Interviewer: What is the target, and where does the binder sit?

Designer: It is RecU, a bacterial Holliday junction resolvase. A nanobody covers a patch of helices, strands and loops. All structures and outcomes here come from computer prediction, not measurement.

Interviewer: The target sequence is: MNYPNGKPYSKNKPLDGRKSSPFSSNIEYGGRGMTLEKDIEQSNTFYLKSGIAVIHKKPTPVQIVNVHYPKRSKAVINEAYFRTPSTTDYNGVYNGYYIDFEAKETKNKTSFPLNNIHAHQVEHMKNTYHQKGIVFLMIRFKSLDEVYLLPYSKFEKYWQRYINNIKKSITVEEIRKNGYHIPYQYQPRLNYLKAVDKLILDESEDRV

The starting nanobody is: EVQLVESGGGLVQAGGSLRLSCVASGITFGNGLTAWYRQPPGNERDWVATIIGFSTFYADSVKGRFTVSRDNAKNTLYLQMNSLEPEDTATYYCWDRRNKIWGQGTLVTVSS

In silico complex, binder last:
């Protein structure tokens, strides 16, 4: 929250433009996580244009119900439903490493609730990790304006704690201890690949 | 043919400085993980410094004295070694993780 990551204007209250948009407050699914998602997308665009990494958000999972073909080579989706995600939101390649991560926000100042994460997503993360993928959660504590990378290797024990009904969250202190801080910058907005560099080094088996 | 060639080693007095270079041919370092290791006489090869992406990392024994850097236009990895001590005497090797290749090494001797 300092010089390059100074207090960005993050206004939750509607601006005048929002007041001119009837029913805009009724569209819930697109607003949740939009600020973190926008920061990641800006960073991913910078990485791509700079030749640093190729990382994209996966397509939104939908079940298509009705398709119209005004031409053979053109299809228009008339109706679809959102589906429960079975994998993480982001993947790509950085320096020959496969990158795979989920991004979540919380307004909670003291902990990250694990009910925000689908069991199928954790199973995907586990399988990817076993294939030597670089797998993590990106967690924003919105009220603290802090973002962390939590590696799957550290997350696994908290997930086991959750499914065994011992504790339903990870404290901010646990995330600070086991995770990597992701700095805000002007360019890229979230330099999360700096945290990935540290993760790769710390977990490298080829370090002689 | 893929190879890494280190240079810049030699004899230097304690307190002095050297800059090592490692030129890659047949591959491009890019933003990948590349590193310096050293092998003191009669000892195992020890990690010295790593550069990957946006980040550099150092062994505790060299932190503050050594600086790793990379010039992608010259496809060259550097190790700037300052405040050299006799225990820094070793053969220094360049390592590229993606291709899993070592250079042939350059000898650094630090006399008291």
């Amino acid at each position: 929250m300092n010089y390059p990551n100074g207090k960005p204007y993050s206004k939750n209250k509607p601006l005048d433009g929002r007041k001119s948009s009837p029913f805009s407050s009724n569209i819930e699914y697109g607003g949740r996580g939009m600020t973190l998602e926008k920061d990641i997308e800006q960073s991913n665009t910078f990485y791509l244009k700079s030749g640093i990494a190729v990382i994209h958000k996966k397509p939104t999972p939908v079940q298509i119900v009705n398709v119209h073909y005004p031409k053979r080579s053109k299809a228009v989706i008339n109706e679809a439903y959102f589906r429960t995600p079975s994998t993480t939101d982001y993947n790509g390649v950085y320096n020959g490493y496969y990158i795979d991560f989920e991004a979540k926000e919380t307004k909670n100042k003291t902990s990250f609730p694990l009910n925000n994460i689908h069991a199928h997503q954790v199973e995907h993360m586990k399988n990817t990790y076993h294939q030597k993928g670089i797998v993590f959660l990106m967690i924003r504590f919105k009220s603290l304006d802090e973002v962390y990378l939590l590696p799957y290797s550290k997350f696994e024990k908290y997930w086991q704690r959750y499914i065994n009904n011992i504790k339903k969250s990870i404290t901010v202190e646990e995330i600070r201890k086991n995770g990597y801080h992701i700095p805000y910058q002007y360019q890229p907005r979230l330099n999360y690949l700096k945290a990935v560099d540290k993760l790769i080094l710390d977990e490298s088996e080829d370090r002689v | 043919e893929v190879q890494l060639v280190e240079s810049g080693g030699g004899l230097v007095q304690a307190g002095g400085s050297l800059r090592l270079s490692c030129v890659a041919s047949g591959i491009t370092f890019g933003n990948g993980l590349t590193a310096w290791y050293r092998q003191p006489p009669g000892n195992e090869r020890d990690w010295v410094a790593t550069i990957i992406g946006f980040s550099t990392f150092y062994a505790d024994s060299v932190k503050g004295r050594f600086t790793v850097s990379r010039d992608n236009a010259k496809n060259t990895l550097y190790l700037q070694m300052n405040s050299l001590e006799p225990e820094d005497t070793a053969t220094y090797y360049c390592w590229d993780r993606r291709n899993k290749i070592w250079g042939q090494g350059t000898l650094v001797t630090v006399s008291s």

Numbering runs sequentially along each chain, without an antibody scheme. First come binder mutations Gly32 to Gln in CDR1 and Ser55 to Tyr in CDR2. What do the original residues touch?

Designer: Gly32's backbone hydrogen-bonds to target Asn95, and Ser55 to target Asp197. The design underperforms badly in silico and has no reliable placement. Tyrosine may crowd the target's helix, though either mutation could be responsible.

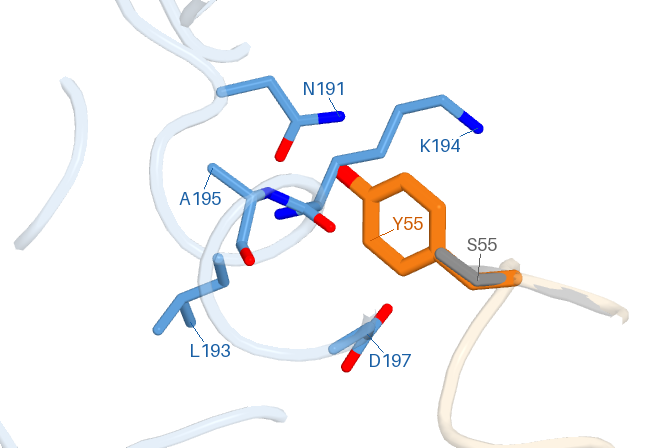
Ser55 to Tyr, overlaid on the earlier pose near target Lys194 and Asp197, with the old side chain gray, the new orange and target residues blue. Dashes in these pictures mark polar contacts in a single prediction; only those that persist from model to model count as bonds in the text.

Interviewer: What about Gly53 to Ser, in CDR2?

Designer: Gly53 only grazes target Tyr94, Asn95 and Asp197. The calculation favors this design, which becomes the current lead. Serine rests against Tyr94 and hydrogen-bonds to it and Asn95, so a small polar side chain seems to fill unused space.

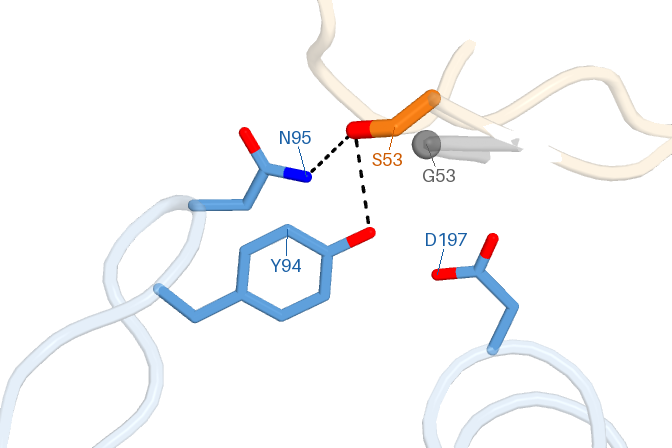
Gly53 to Ser, with target Tyr94, Asn95 and Asp197.

Interviewer: And the binder's Trp95 to Arg, in CDR3?

Designer: The tryptophan just brushes target Asp206. This one underperforms the current lead in silico. Arginine forms a salt bridge with Asp206, but binder Arg97, which already pairs with that aspartate, stops packing against target Tyr97. The added charge may disturb its neighbor.

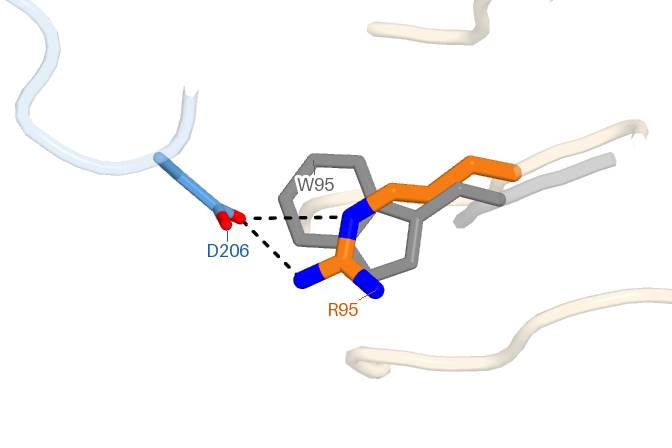
Trp95 to Arg, beside target Asp206.

Interviewer: How about Ser55 to Trp with Phe57 to Asp, both in CDR2?

Designer: Ser55 hydrogen-bonds to target Asp197, while Phe57 lies against target Asp197, Lys198 and Leu201. The pair is strongly disfavored by the calculation. No dependable pose emerges, so tryptophan's bulk and the loss of the phenyl ring are both suspects.

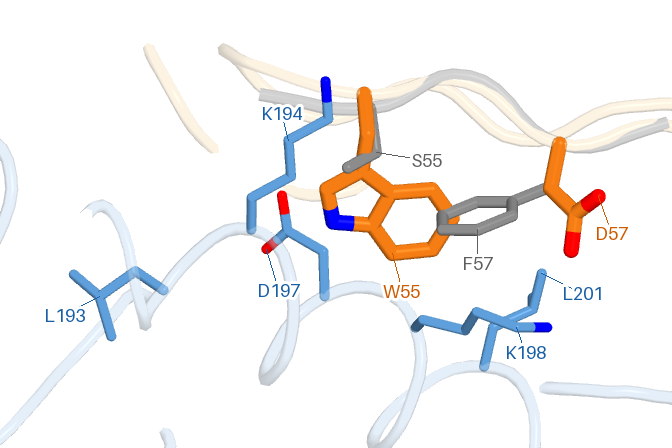
Ser55 to Trp and Phe57 to Asp, overlaid on the earlier pose near target Asp197, Lys198 and Leu201.

Interviewer: Take Asn31 to Phe in CDR1, with Phe54 to Trp in CDR2.

Designer: Asn31's backbone bonds to target Asn95. Phe54 nestles among target Tyr47, Ile52, Asn191, Leu193 and Lys194, with a backbone hydrogen bond to Asp197. In silico, the design underperforms. Phe31 keeps its bond and reaches target Ile52, but Trp54 loses Asn191, Lys194 and Asp197, hinting that the larger ring fits poorly.

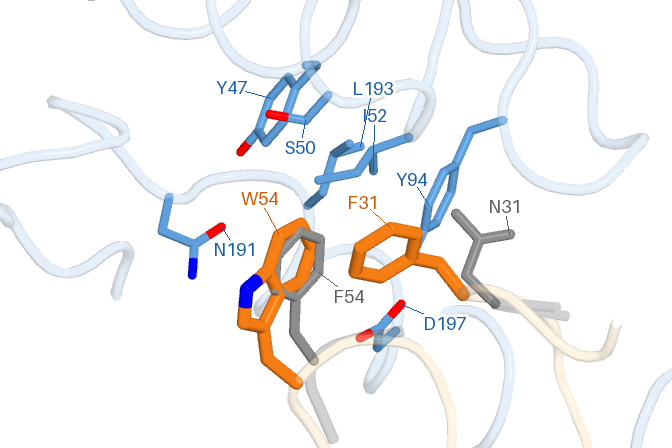
Asn31 to Phe and Phe54 to Trp, with target Tyr47, Ile52 and Leu193.

Interviewer: What happens with Ser53 to Arg and Ser55 to Gly?

Designer: These serines supply hydrogen bonds, the first to target Tyr94 and Asn95, the second to target Asp197. The calculation finds little difference, so the current lead stays. The nanobody adopts another pose, where Arg53 has no lasting contact and Gly55 skims target Tyr97. That says little about the serines' value in the original pose.

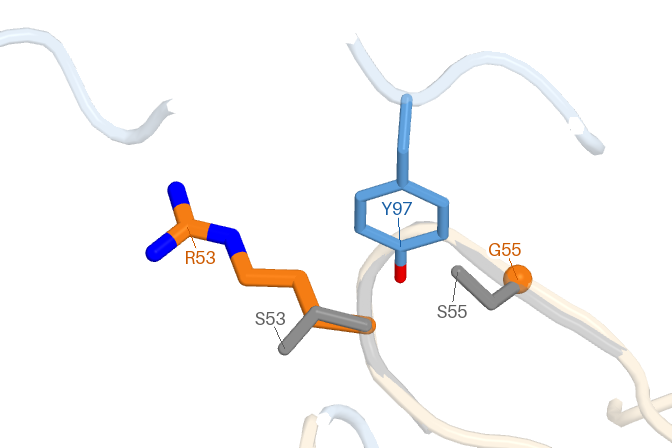
Ser53 to Arg and Ser55 to Gly near target Tyr97, with the old binder overlaid on the new pose.

Interviewer: And Asn31 to Gly with Leu33 to Tyr, in CDR1?

Designer: Asn31 has its backbone bond to target Asn95, and Leu33 scarcely reaches target Tyr97 and Ile200. The calculation disfavors the combination. Gly31 preserves the bond and Tyr33 adds packing against target Ile200 and Leu201, so the contacts don't explain the decline.

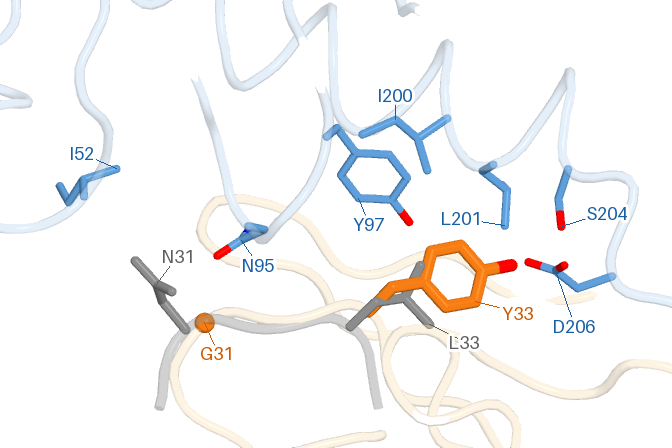
Asn31 to Gly and Leu33 to Tyr, with target Asn95, Ile200 and Leu201.

Interviewer: What does Phe54 to Gln do?

Designer: It removes the ring from the pocket around target Tyr47, Ile52 and Leu193. The design underperforms by a wide margin in silico. Glutamine hydrogen-bonds to target Asn191 and keeps the backbone bond to Asp197, but the packing disappears. A polar bond apparently cannot replace covering that hydrophobic surface.

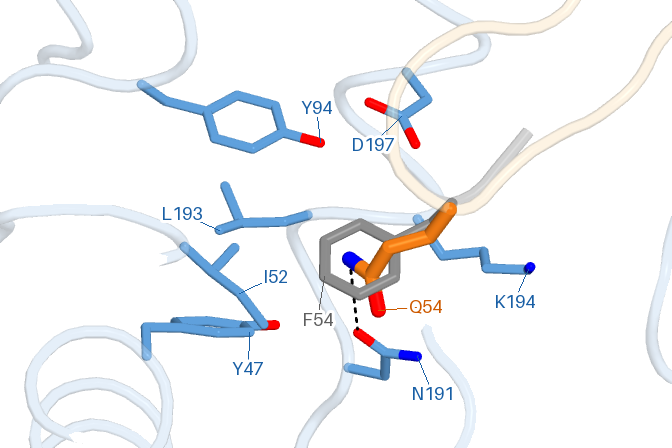
Phe54 to Gln, with target Tyr47, Ile52, Asn191 and Leu193.

Interviewer: Consider Ser55 to Trp with Phe57 to Tyr.

Designer: The originals sit along the target helix, Ser55 at Asp197 and Phe57 across Asp197, Lys198 and Leu201. The calculation heavily disfavors this design and cannot place it with confidence. Since tyrosine differs from phenylalanine by just a hydroxyl, suspicion falls mainly on bulk at binder position 55.

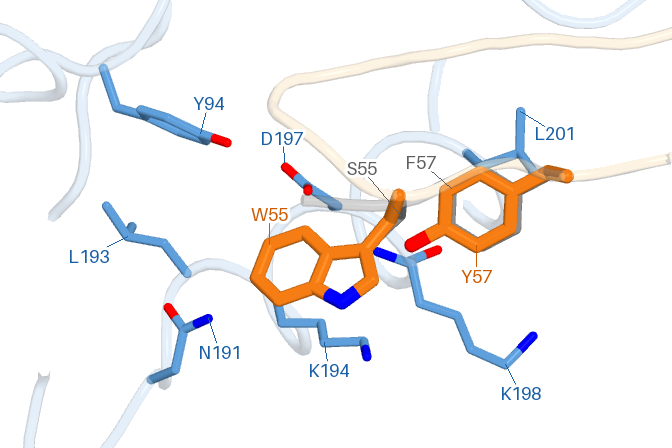
Ser55 to Trp and Phe57 to Tyr, overlaid on the earlier pose near target Asp197, Lys198 and Leu201.

Interviewer: And Gly32 to Asn with Thr56 to Glu?

Designer: Gly32 now only grazes target Asn95, and Thr56, in CDR2, makes no consistent contact. The design is level with the current lead in silico and isn't carried forward. Neither replacement engages the target any further, suggesting both positions are peripheral.

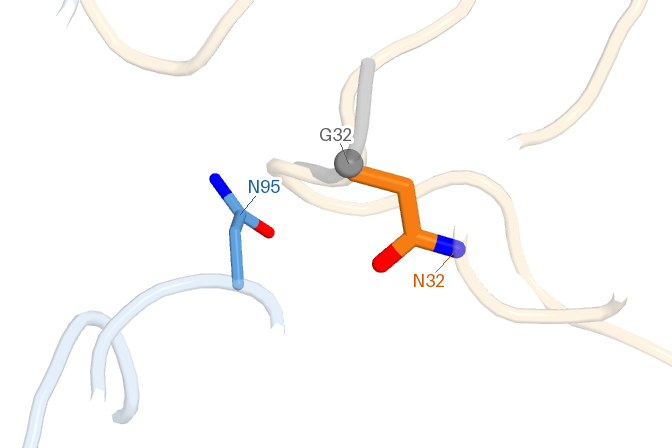
Gly32 to Asn, beside target Asn95.

Interviewer: What about Phe54 to Leu?

Designer: Phenylalanine spans the target pocket, from Tyr47 and Ile52 to Asn191, Leu193 and Lys194. Leucine is disfavored by the calculation. It holds on to target Ile52, Leu193 and Lys194 but misses Tyr47 and Asn191. Staying hydrophobic probably explains why it costs less than glutamine, yet it seems too small.

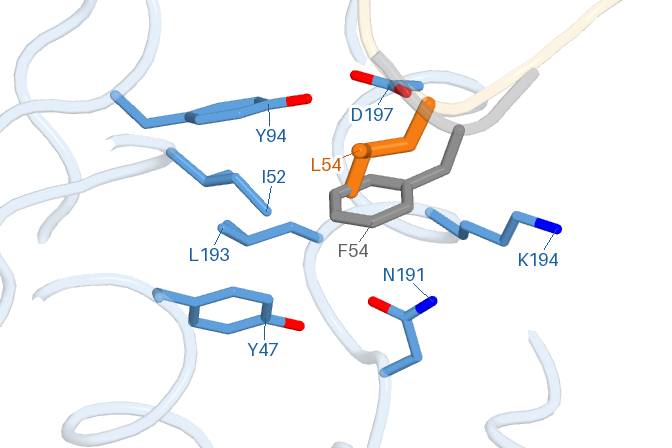
Phe54 to Leu, with target Tyr47, Ile52, Leu193 and Lys194.

Interviewer: In CDR3, how do binder Arg97 to Tyr and Arg98 to Gln fare?

Designer: Arg97 forms a salt bridge with target Asp206, and both packs against and hydrogen-bonds to target Tyr97. Arg98 merely brushes target Asn95 and Gly96. The pair underperforms severely in silico, leaving the pose uncertain. Losing Arg97's charge pairing is the likelier cause, though the mutations aren't separated.

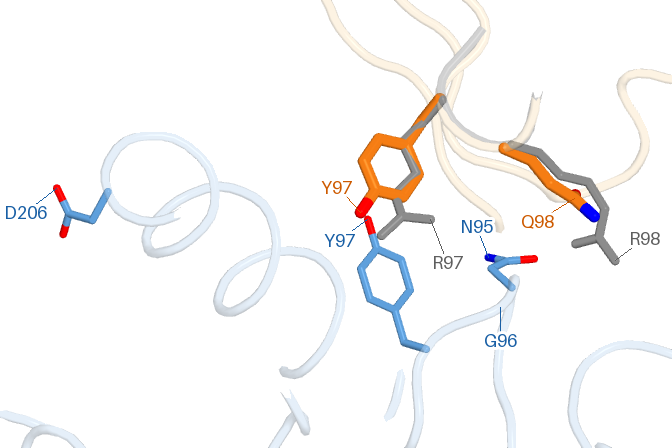
Arg97 to Tyr and Arg98 to Gln, with target Asn95, Tyr97 and Asp206.

Interviewer: And Phe54 to Trp by itself?

Designer: Phe54 has its pocket contacts and its backbone bond to target Asp197. The calculation disfavors the lone mutation. Tryptophan touches target Tyr47, Ile52 and Asn191 but loses Leu193, Lys194 and that bond. It is enough to cause a decline without Phe31, perhaps because it cannot seat as well.

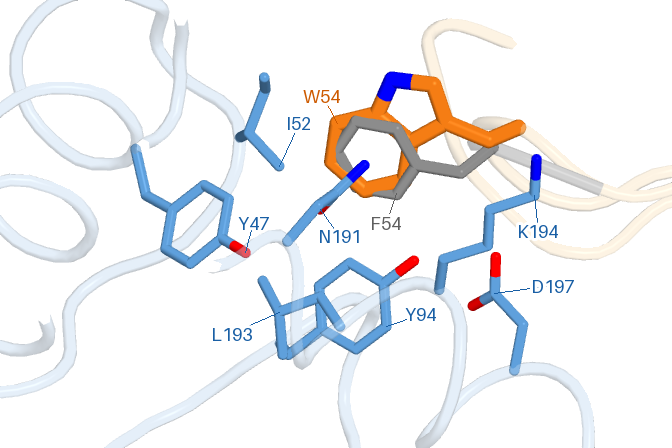
Phe54 to Trp, with target Tyr47, Ile52, Leu193 and Asp197.

Interviewer: How about Ser55 to Val with Phe57 to Asp?

Designer: Ser55 gives up its hydrogen bond to target Asp197, and Phe57 its ring against target Lys198 and Leu201. This design outperforms the current lead in silico and replaces it. Val55 packs against target Lys194, Asp197, Lys198 and Leu201, while Asp57 touches Leu201 and forms a salt bridge with target Arg207.

Compact valine seems to suit the nonpolar stems of those lysines. The earlier Trp55 and Asp57 design differs only at position 55, so the side chain there matters greatly, but this gain belongs to the pair.

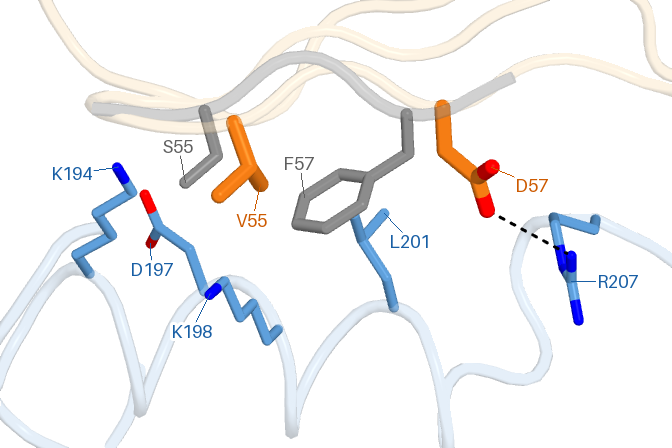
Ser55 to Val and Phe57 to Asp, with target Lys194, Lys198, Leu201 and Arg207.

Interviewer: What of Gly32 to Tyr?

Designer: The glycine hardly meets target Asn95. Against the new lead, tyrosine underperforms in silico. It does pack against Asn95, so the contacts offer no clear reason.

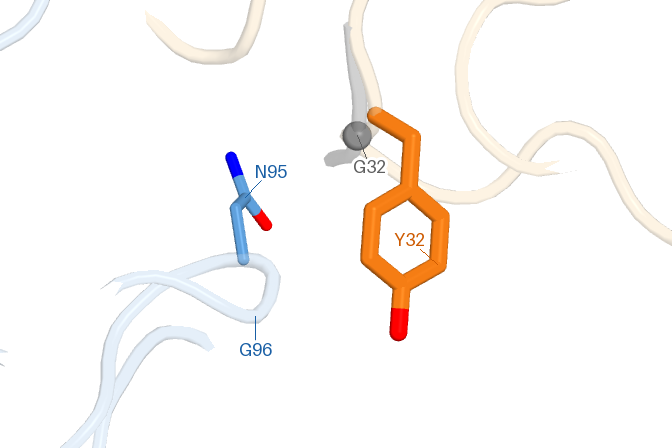
Gly32 to Tyr, with target Asn95 and Gly96.

Interviewer: And Gly32 to His with Arg98 to Gly?

Designer: Both originals graze target Asn95, and Arg98 also skims target Gly96. Favored by the calculation, this design becomes the current lead. His32 still only brushes Asn95, and Gly98 has no stable contact. However, binder Asn31 and Arg97 gain hydrogen bonds to the backbones of target Ile52 and Asn95, respectively, while binder Ser53 loses its bond to Asn95. The benefit may come from loops resettling, and neither mutation alone can be credited.

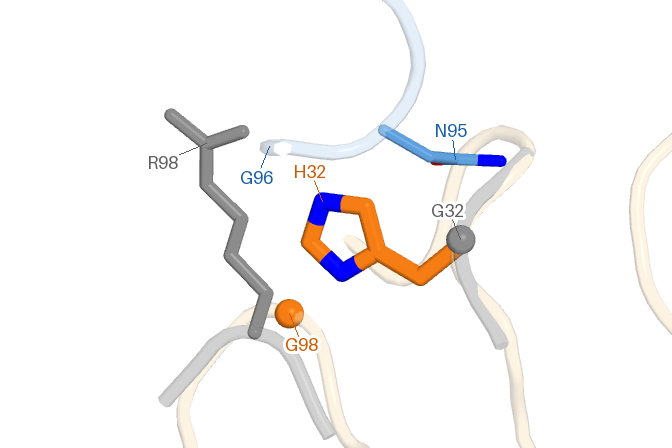
Gly32 to His and Arg98 to Gly, with target Asn95 and Gly96.

Interviewer: Take Asn31 to His with Phe54 to Arg.

Designer: Asn31 bonds to target Ile52 and Asn95, and Phe54 fills its pocket. The calculation disfavors this sharply and yields no trustworthy pose. A charged arginine in a largely hydrophobic pocket beside target Lys194 is a plausible cause, although His31 may contribute.

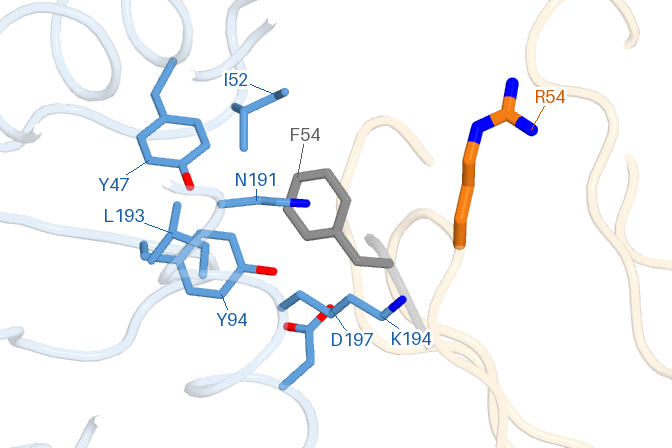
Phe54 to Arg, overlaid on the earlier pose near target Tyr47, Ile52, Leu193 and Lys194.

Interviewer: What about Ser53 to Gly with Val55 to Ser?

Designer: Both restore starting residues. Ser53 bonds to target Tyr94 and Asp197, and Val55 packs along the target helix from Lys194 to Leu201. The design greatly underperforms in silico. Gly53 makes only glancing contacts, and Ser55 regains hydrogen bonds to Asp197 but loses both lysines and Leu201. Both losses probably count.

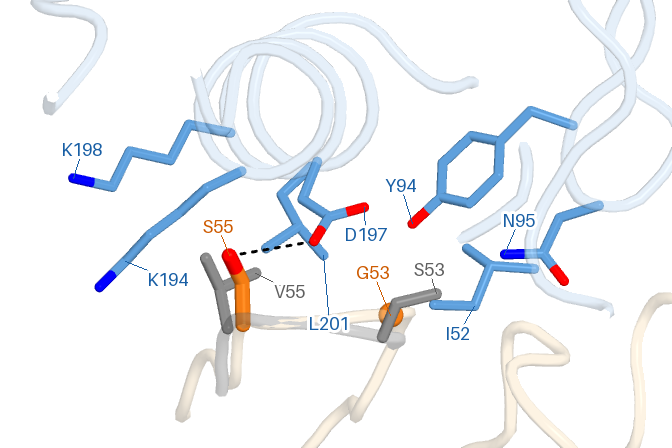
Ser53 to Gly and Val55 to Ser, with target Tyr94, Asp197, Lys198 and Leu201.

Interviewer: Which design is best overall?

Designer: The one carrying Gly32 to His, Gly53 to Ser, Ser55 to Val, Phe57 to Asp and Arg98 to Gly. It far outperforms the start in silico, though its predicted interface is only moderately confident.

Its sequence is: EVQLVESGGGLVQAGGSLRLSCVASGITFGNHLTAWYRQPPGNERDWVATIISFVTDYADSVKGRFTVSRDNAKNTLYLQMNSLEPEDTATYYCWDRGNKIWGQGTLVTVSS

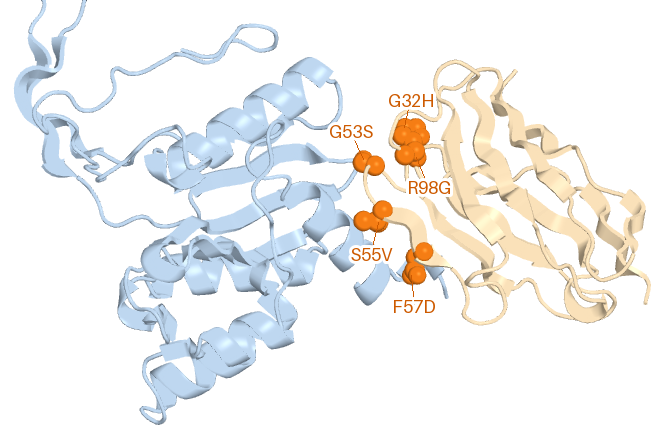
The final complex, with the target pale blue, the binder pale orange and side chains that differ from the start as orange spheres.

Interviewer: What does this target want from a binder?

Designer: The predictions favor an interface centered on CDR2. Binder position 54 prefers phenylalanine, fitted among target Tyr47, Ile52 and Leu193. Beside it, a small polar serine at 53 bonds to target Tyr94, and a compact hydrophobic valine at 55 lies along the helix, accompanied by aspartate at 57 facing target Arg207. In CDR3, they favor keeping binder Arg97 against target Tyr97 and Asp206.

They disfavor smaller, larger or polar replacements at binder position 54, designs with large aromatics at 55, and an extra arginine at 95. Added contacts alone are a poor guide: the designs with new aromatic rings in CDR1 all gain packing there and still underperform in silico.